The target is a bacterial CENP-V/GFA domain-containing protein.

Target sequence: MIIGTCHCGAVRYAFDHKPKWTTSCNCSICRRLGALWIYAKIPLITVTGQTTGYTRDQKSLAFHHCVICGCTTHWENLAPDSAEPYMAVNLRLAAPDVVASVPVRRFDGAETWAFLD

Starting minibinder sequence: NFRRNRRDELKHALAYDPEFARDLLVRVIRQLGRIEGASGGEEKAAVERLADAVRSLTSSREIGAAIKAILN

Predicted structure:
Amino acid sequence: MIIGTCHCGAVRYAFDHKPKWTTSCNCSICRRLGALWIYAKIPLITVTGQTTGYTRDQKSLAFHHCVICGCTTHWENLAPDSAEPYMAVNLRLAAPDVVASVPVRRFDGAETWAFLD
Amino acid sequence: NFRRNRRDELKHALAYDPEFARDLLVRVIRQLGRIEGASGGEEKAAVERLADAVRSLTSSREIGAAIKAILN
Repeated sequence: MIIGTCHCGAVRYAFDHKPKWTTSCNCSICRRLGALWIYAKIPLITVTGQTTGYTRDQKSLAFHHCVICGCTTHWENLAPDSAEPYMAVNLRLAAPDVVASVPVRRFDGAETWAFLD
Repeated sequence: NFRRNRRDELKHALAYDPEFARDLLVRVIRQLGRIEGASGGEEKAAVERLADAVRSLTSSREIGAAIKAILN
């Protein structure tokens, strides 16, 4: 189980899955956030505390951050007919030793949609 | 828009797990066939041929290219 918290402590997640890697995506939003994504099916993830979702022109995804300190916490699929419920949390919110323990894989979300390793 | 929403969903599924993304794409192909009116035997067979072709893909690059092509 991986626990993450935002800087001010108001938002907390519990990630009840052992990730094989954490994904560093280079797409426009992800490279600006600097997030390290770990994914699981929604029942394995609990998030508490208030967040704001950023969704502007594309209403398919929301990138959430703490309403108080702004830390990026998670993203969720907003598509009304999603076939499988999964989400991701930002591993950077976990303790430094936990973050260092998970291998980073680079994903080219900007162009090829392929892992670069 | 259904195609765009599914395309975004599948991009992120690919970043999660390519095999999961491939299986999800098969389900989306069938859903798309129903939405776009594939009702006759030939149309349904074409949907299943596409699904079968997708099932044979093994790399994230191949699966990503299929998502882009099918859900433009």

Every structure and outcome described here is a computed prediction, and none has been measured.

## Trial 1: positions 18 and 68

What happens when the binder takes P to L at position 18 and K to N at position 68?

The pair is predicted to impair binding. K68 hydrogen-bonds to the backbone of target E111 and lies against target W113, whereas the shorter asparagine only grazes that ring. L18 loses proline's faint contact with target F115. The starting design remains the parent sequence, the best so far and the basis for the next trial.

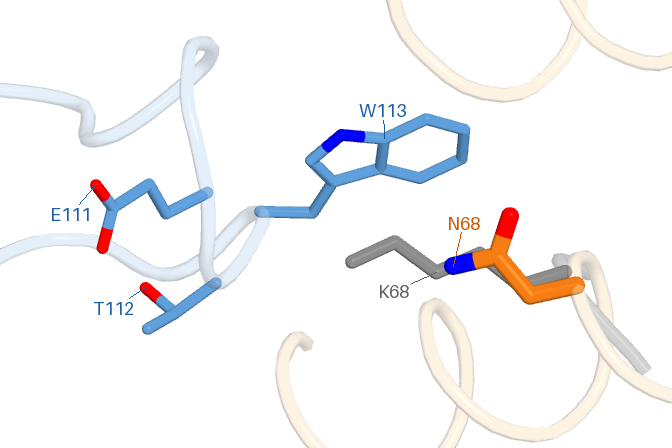
K to N at position 68 near target E111 and W113, with the old side chain gray, the new one orange and target residues blue. Here and below, any dashes link polar atoms that lie close in one sampled model; some don't hold up in repeat predictions, and the text doesn't count them.

## Trial 2: positions 5, 11 and 16

How do N to A at position 5, K to M at position 11 and Y to H at position 16 fare?

The calculation disfavors them. A5 scarcely reaches target S60, and H16 keeps target Y39 but loses Y86. M11 gains target C27 and F107 while giving up lysine's hydrogen bond to the backbone of target G109. Any of these losses could contribute.

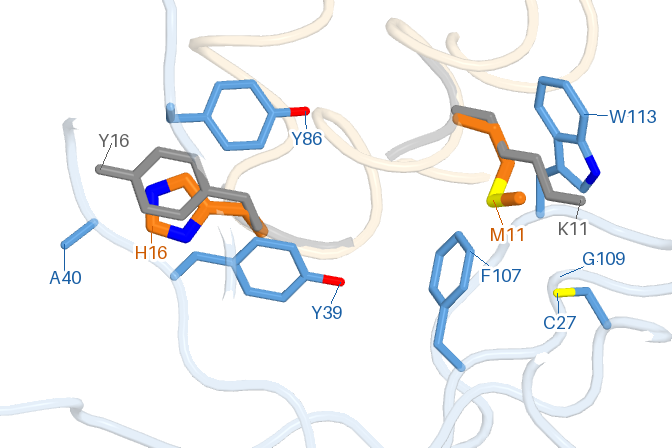
K to M at position 11 and Y to H at position 16, with target C27, Y39, Y86, F107 and G109.

## Trial 3: positions 7 and 16

What about R to L at position 7 with Y to I at position 16?

This combination is predicted to be harmful. Both positions keep their target partners, W113 for L7 and Y39 and Y86 for I16. The cost may be indirect, since binder R6 loses its salt bridge to target D81 and binder E9 its backbone hydrogen bond to target Y86.

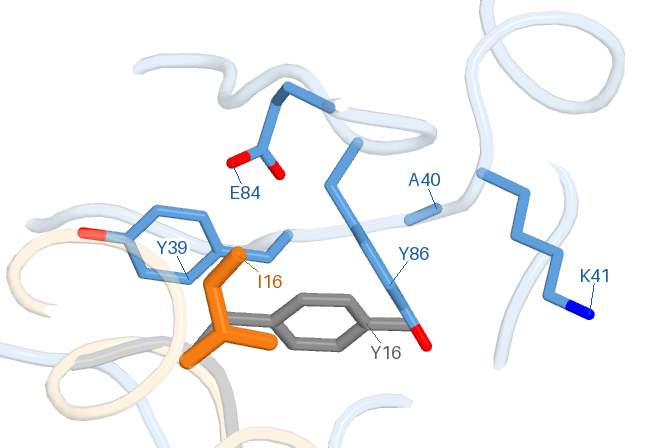
Y to I at position 16, with target Y39 and Y86.

## Trial 4: position 9

What does E to Y at position 9 do alone?

It is predicted to improve binding. Glutamate hydrogen-bonds to target N77 and S82. Tyrosine stays against both and also reaches target L61, W75 and Y86, while binder H12 gains hydrogen bonds to target Y39 and W75. The ring probably helps by covering more of this largely aromatic surface. This design becomes the parent sequence.

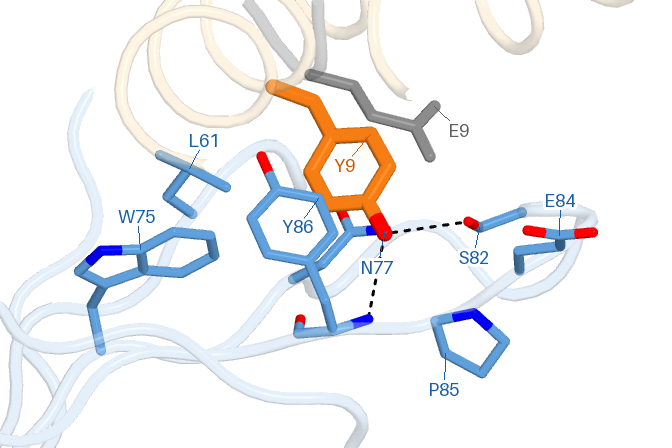
E to Y at position 9, with target L61, W75, N77, S82 and Y86.

## Trial 5: position 1

How does the calculation treat N to Y at position 1?

The substitution is disfavored. N1, at the binder's tip, has no lasting contact with the target, and tyrosine merely brushes target K59. The contacts do not explain the result.

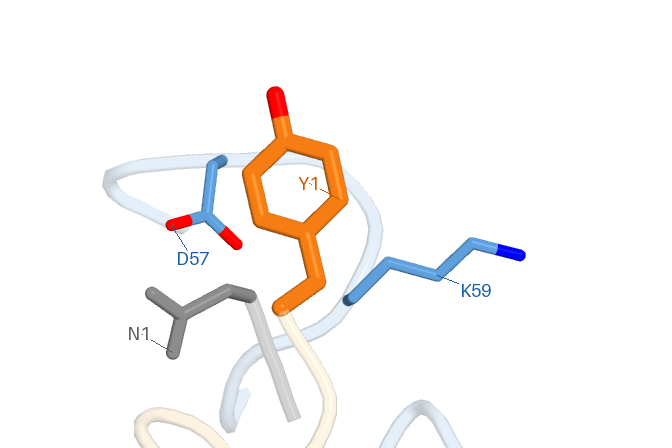
N to Y at position 1, with target D57 and K59.

## Trial 6: positions 20 and 31

What follows from F to D at position 20 and Q to E at position 31, both in the second helix?

Together they are predicted to impair binding. F20 rests on target E84 and Y86, while aspartate keeps only Y86, adding a hydrogen bond to it. E31 loses glutamine's hydrogen bond to the backbone of target D81. New negative charges may be poorly suited to this already acidic target loop.

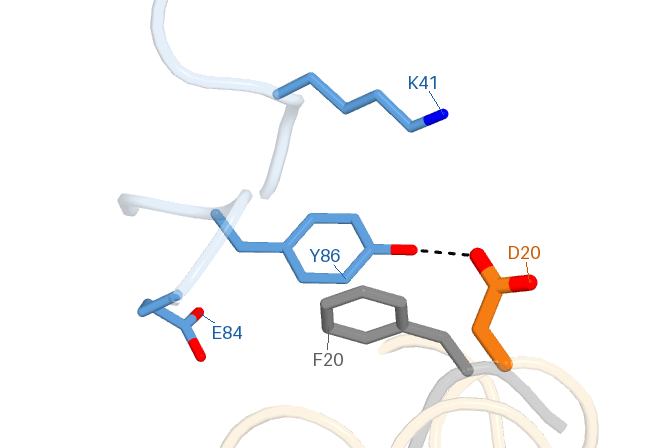
F to D at position 20, with target K41, E84 and Y86.

## Trial 7: position 12

What is the effect of H to L at position 12?

It is predicted to be very harmful. From the first helix, H12 nestles among target Y39, L61, W75 and Y86, hydrogen-bonding to Y39 and W75. Leucine retains only nonpolar contact with L61 and W75, and binder Y9 loses W75. In this parent sequence, histidine appears to supply both shape and polar anchoring.

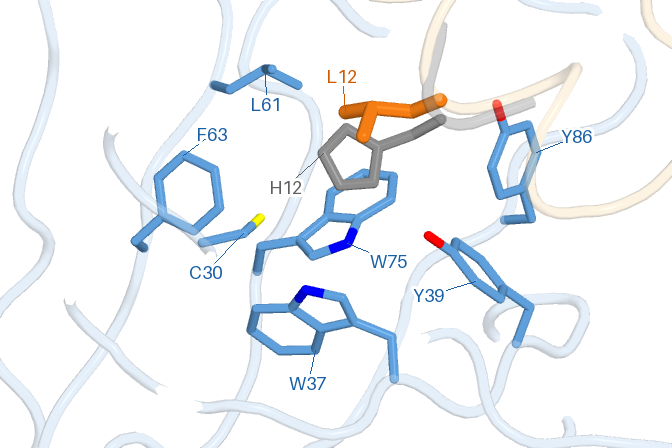
H to L at position 12, with target Y39, L61, W75 and Y86.

## Trial 8: position 68

How does a charge reversal, K to D at position 68, turn out?

The calculation strongly disfavors it. Aspartate still meets target W113 from the fourth helix, but the hydrogen bond to the backbone of target E111 is gone. Since asparagine also loses that bond in trial 1, lysine's reach and positive charge probably both matter beside this acidic residue.

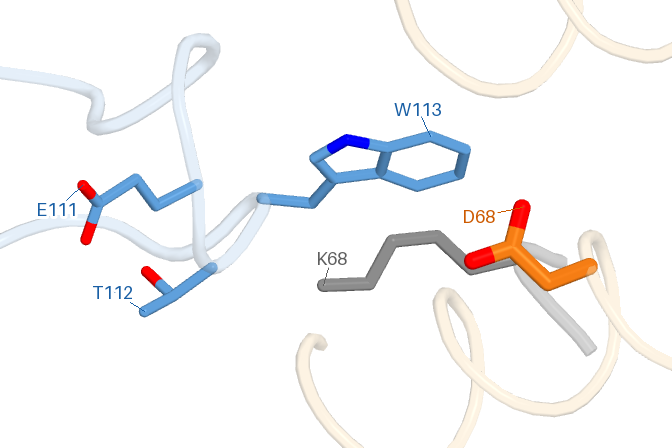
K to D at position 68, with target E111, T112 and W113.

## Trial 9: position 11

What comes of K to L at position 11?

This substitution is predicted to impair binding. Leucine keeps lysine's contacts with target G109 and W113 and adds F107, so packing does not account for the outcome. Like methionine, however, its side chain cannot form the hydrogen bond to G109 that lysine makes in some models.

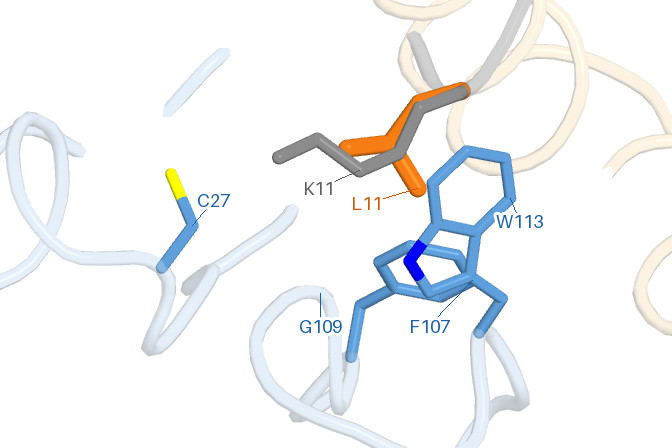
K to L at position 11, with target F107, G109 and W113.

## Trial 10: positions 8, 9 and 16

What if D to N at position 8, Y to E at position 9 and Y to F at position 16 come together?

The set is predicted to be harmful. N8 removes a negative charge near target D57 and hydrogen-bonds to target S60, and F16 adds contact with target A40. However, E9 gives up tyrosine's packing against target L61, W75, S82 and Y86, and binder H12 loses its hydrogen bonds. These losses seem to outweigh the gains.

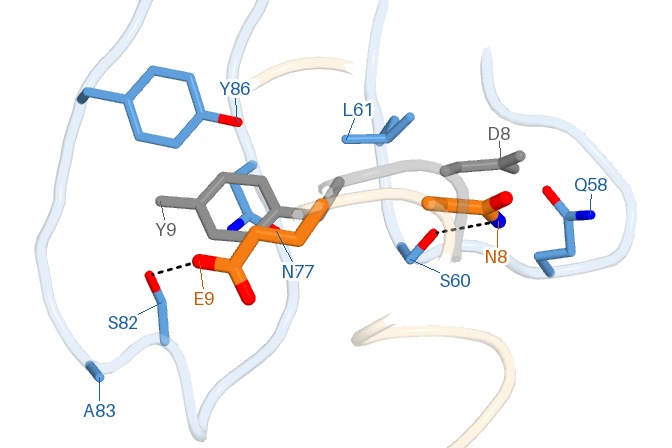
Y to E at position 9 and D to N at position 8, with target S60, L61, N77 and Y86.

## Trial 11: position 9

And Y to T at position 9?

Threonine is disfavored by the calculation. Only the backbone hydrogen bond to target Y86 survives at this position, and binder H12 again loses its hydrogen bonds to target Y39 and W75. The small side chain probably cannot fill the space the ring leaves.

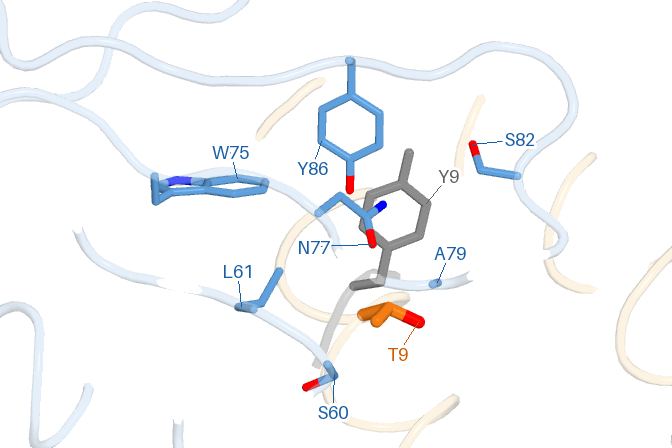
Y to T at position 9, with target L61, W75, N77 and Y86.

## Trial 12: positions 14, 16 and 41

Where do L to A at position 14, Y to F at position 16 and G to A at position 41 lead?

They are predicted to be helpful. A14 keeps target F107 but releases W113, F16 holds target Y39 and Y86 as tyrosine does, and A41 makes no lasting target contact. Binder K11 regains its hydrogen bond to target G109, while binder P18 and S60 meet target F115 and A114, respectively. Binder Y9 loses target W75, and binder H12 its hydrogen bond to target Y39.

A smaller residue 14 may let the binder settle differently, and alanine may steady the third helix, but no single substitution is isolated. All three enter the parent sequence.

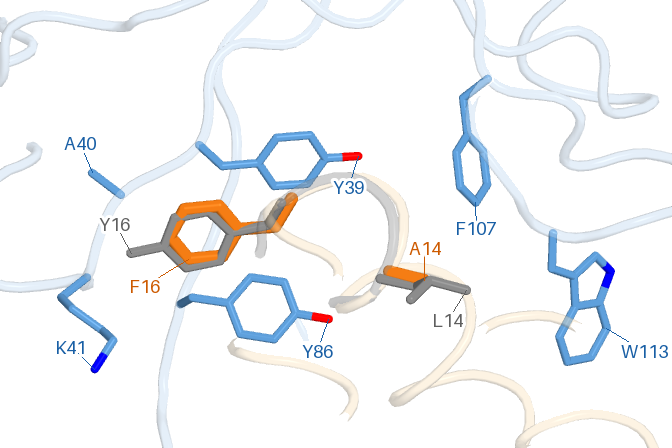
Y to F at position 16 and L to A at position 14, with target Y39, Y86, F107 and W113.

## Trial 13: position 9

What does removing a hydroxyl, with Y to F at position 9, do?

It is predicted to be harmless, with no clear gain. Phenylalanine keeps the packing against target N77, S82 and Y86 but loses hydrogen bonds to S82 and the backbone of target E84, suggesting that those bonds add little. The parent sequence keeps Y9.

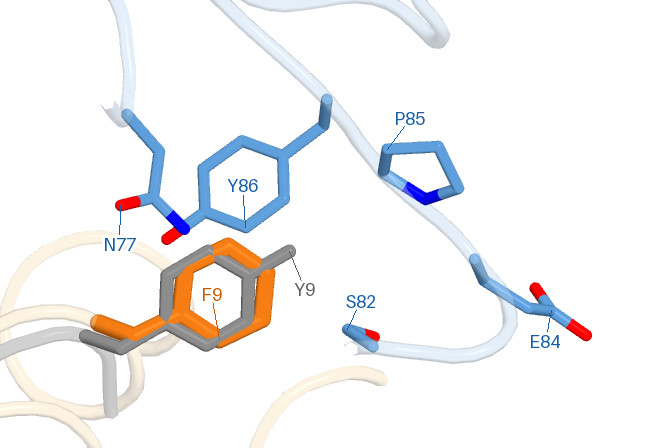
Y to F at position 9, with target N77, S82, E84 and Y86.

## Trial 14: positions 8 and 9

How do D to N at position 8 and Y to E at position 9 fare in the current parent sequence?

Here they are predicted to improve binding, and both are carried forward. N8 keeps aspartate's hydrogen bond to target S60 and adds contact with target L61. E9 trades target N77 and S82 for P80 and D81, hydrogen-bonding to the D81 backbone, and binder R6 gains a hydrogen bond to the backbone of target A79.

This design differs from that of trial 10 only by A14 and A41. One or both alanines may therefore allow this different fit against the target loop.

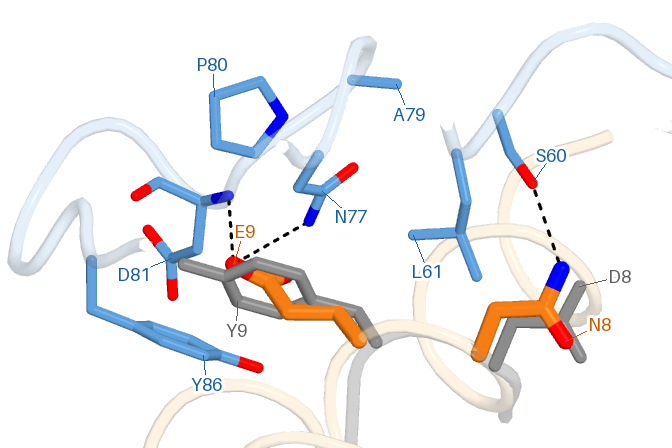
Y to E at position 9 and D to N at position 8, with target S60, L61, P80 and D81.

## Trial 15: positions 15, 16 and 65

What results from A to Y at position 15, F to L at position 16 and A to L at position 65?

The combination is predicted to impair binding greatly. A15 sits against target Y39 and F107, its backbone hydrogen-bonded to target T23. Tyrosine reaches target W37 and W75 but loses that bond and Y39. L16 exchanges target A40 for W75, and position 65 still only skims target T112. Crowding at position 15 is a plausible cause, though it is not tested alone.

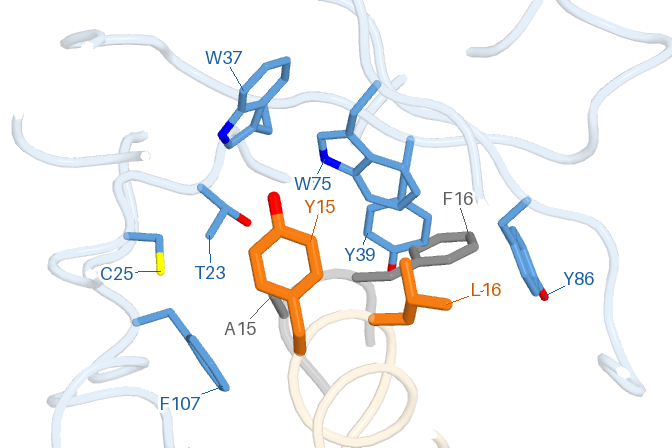
A to Y at position 15 and F to L at position 16, with target T23, W37, Y39, W75 and F107.

## Trial 16: positions 12, 16 and 20

What happens with H to I at position 12, F to N at position 16 and F to E at position 20?

The set is predicted to leave binding about unchanged, and the parent sequence stays. I12 touches target Y39 and W75 but loses L61 and Y86, and replacing the phenylalanines costs further packing. Polar contacts may compensate: the N16 backbone hydrogen-bonds to target W21, E20 does so to target Y86, and binder D17 forms a salt bridge with target K20.

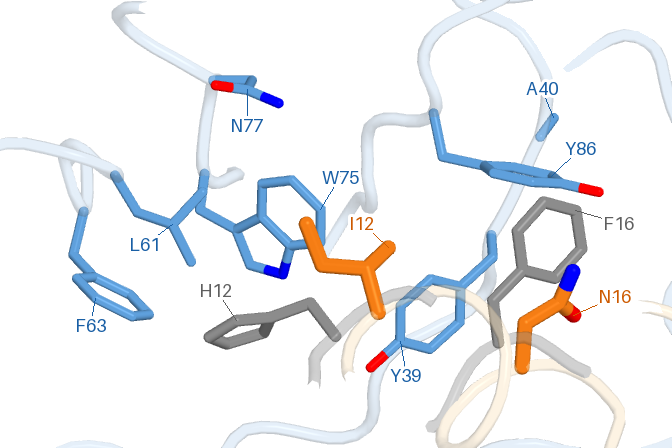
H to I at position 12 and F to N at position 16, with target Y39, L61, W75 and Y86.

## What does this target want from a binder?

The best design overall comes from trial 14: NFRRNRRNELKHAAAFDPEFARDLLVRVIRQLGRIEGASGAEEKAAVERLADAVRSLTSSREIGAAIKAILN

The calculation strongly favors it over the start and models its interface with confidence. It carries D to N at position 8, L to A at position 14, Y to F at position 16 and G to A at position 41, with position 9 back at glutamate.

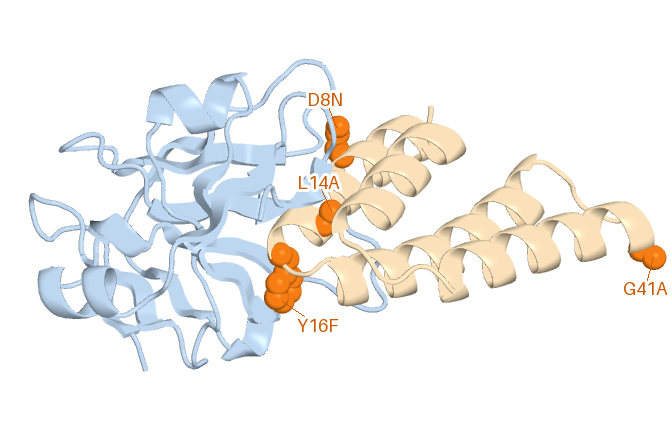
The whole final complex, with the target pale blue, the binder pale orange and side chains that differ from the start as orange spheres.

The predictions favor a first helix fitted closely to the target's aromatic residues. That means histidine at position 12 against target L61, W75 and Y86, small residues at 14 and 15 beside target F107, and phenylalanine at 16 on target Y39 and Y86, supported by binder F20. Positions 12, 16 and 20 tolerate one joint replacement, without gain.

At the edges, the predictions favor lysines at 11 and 68, which lie along target W113 and hydrogen-bond to the neighboring backbone. Position 9 depends on context: tyrosine is preferred in the starting design, but glutamate paired with N8 is preferred once A14, F16 and A41 are present.

The clearest things to avoid are aspartate at 68 and a lone change to leucine at 12, followed by leucine at 11, threonine at 9 and tyrosine at 1. Bulk at 15 and acidic residues at both 20 and 31 also look unfavorable, though that evidence comes only from combined substitutions.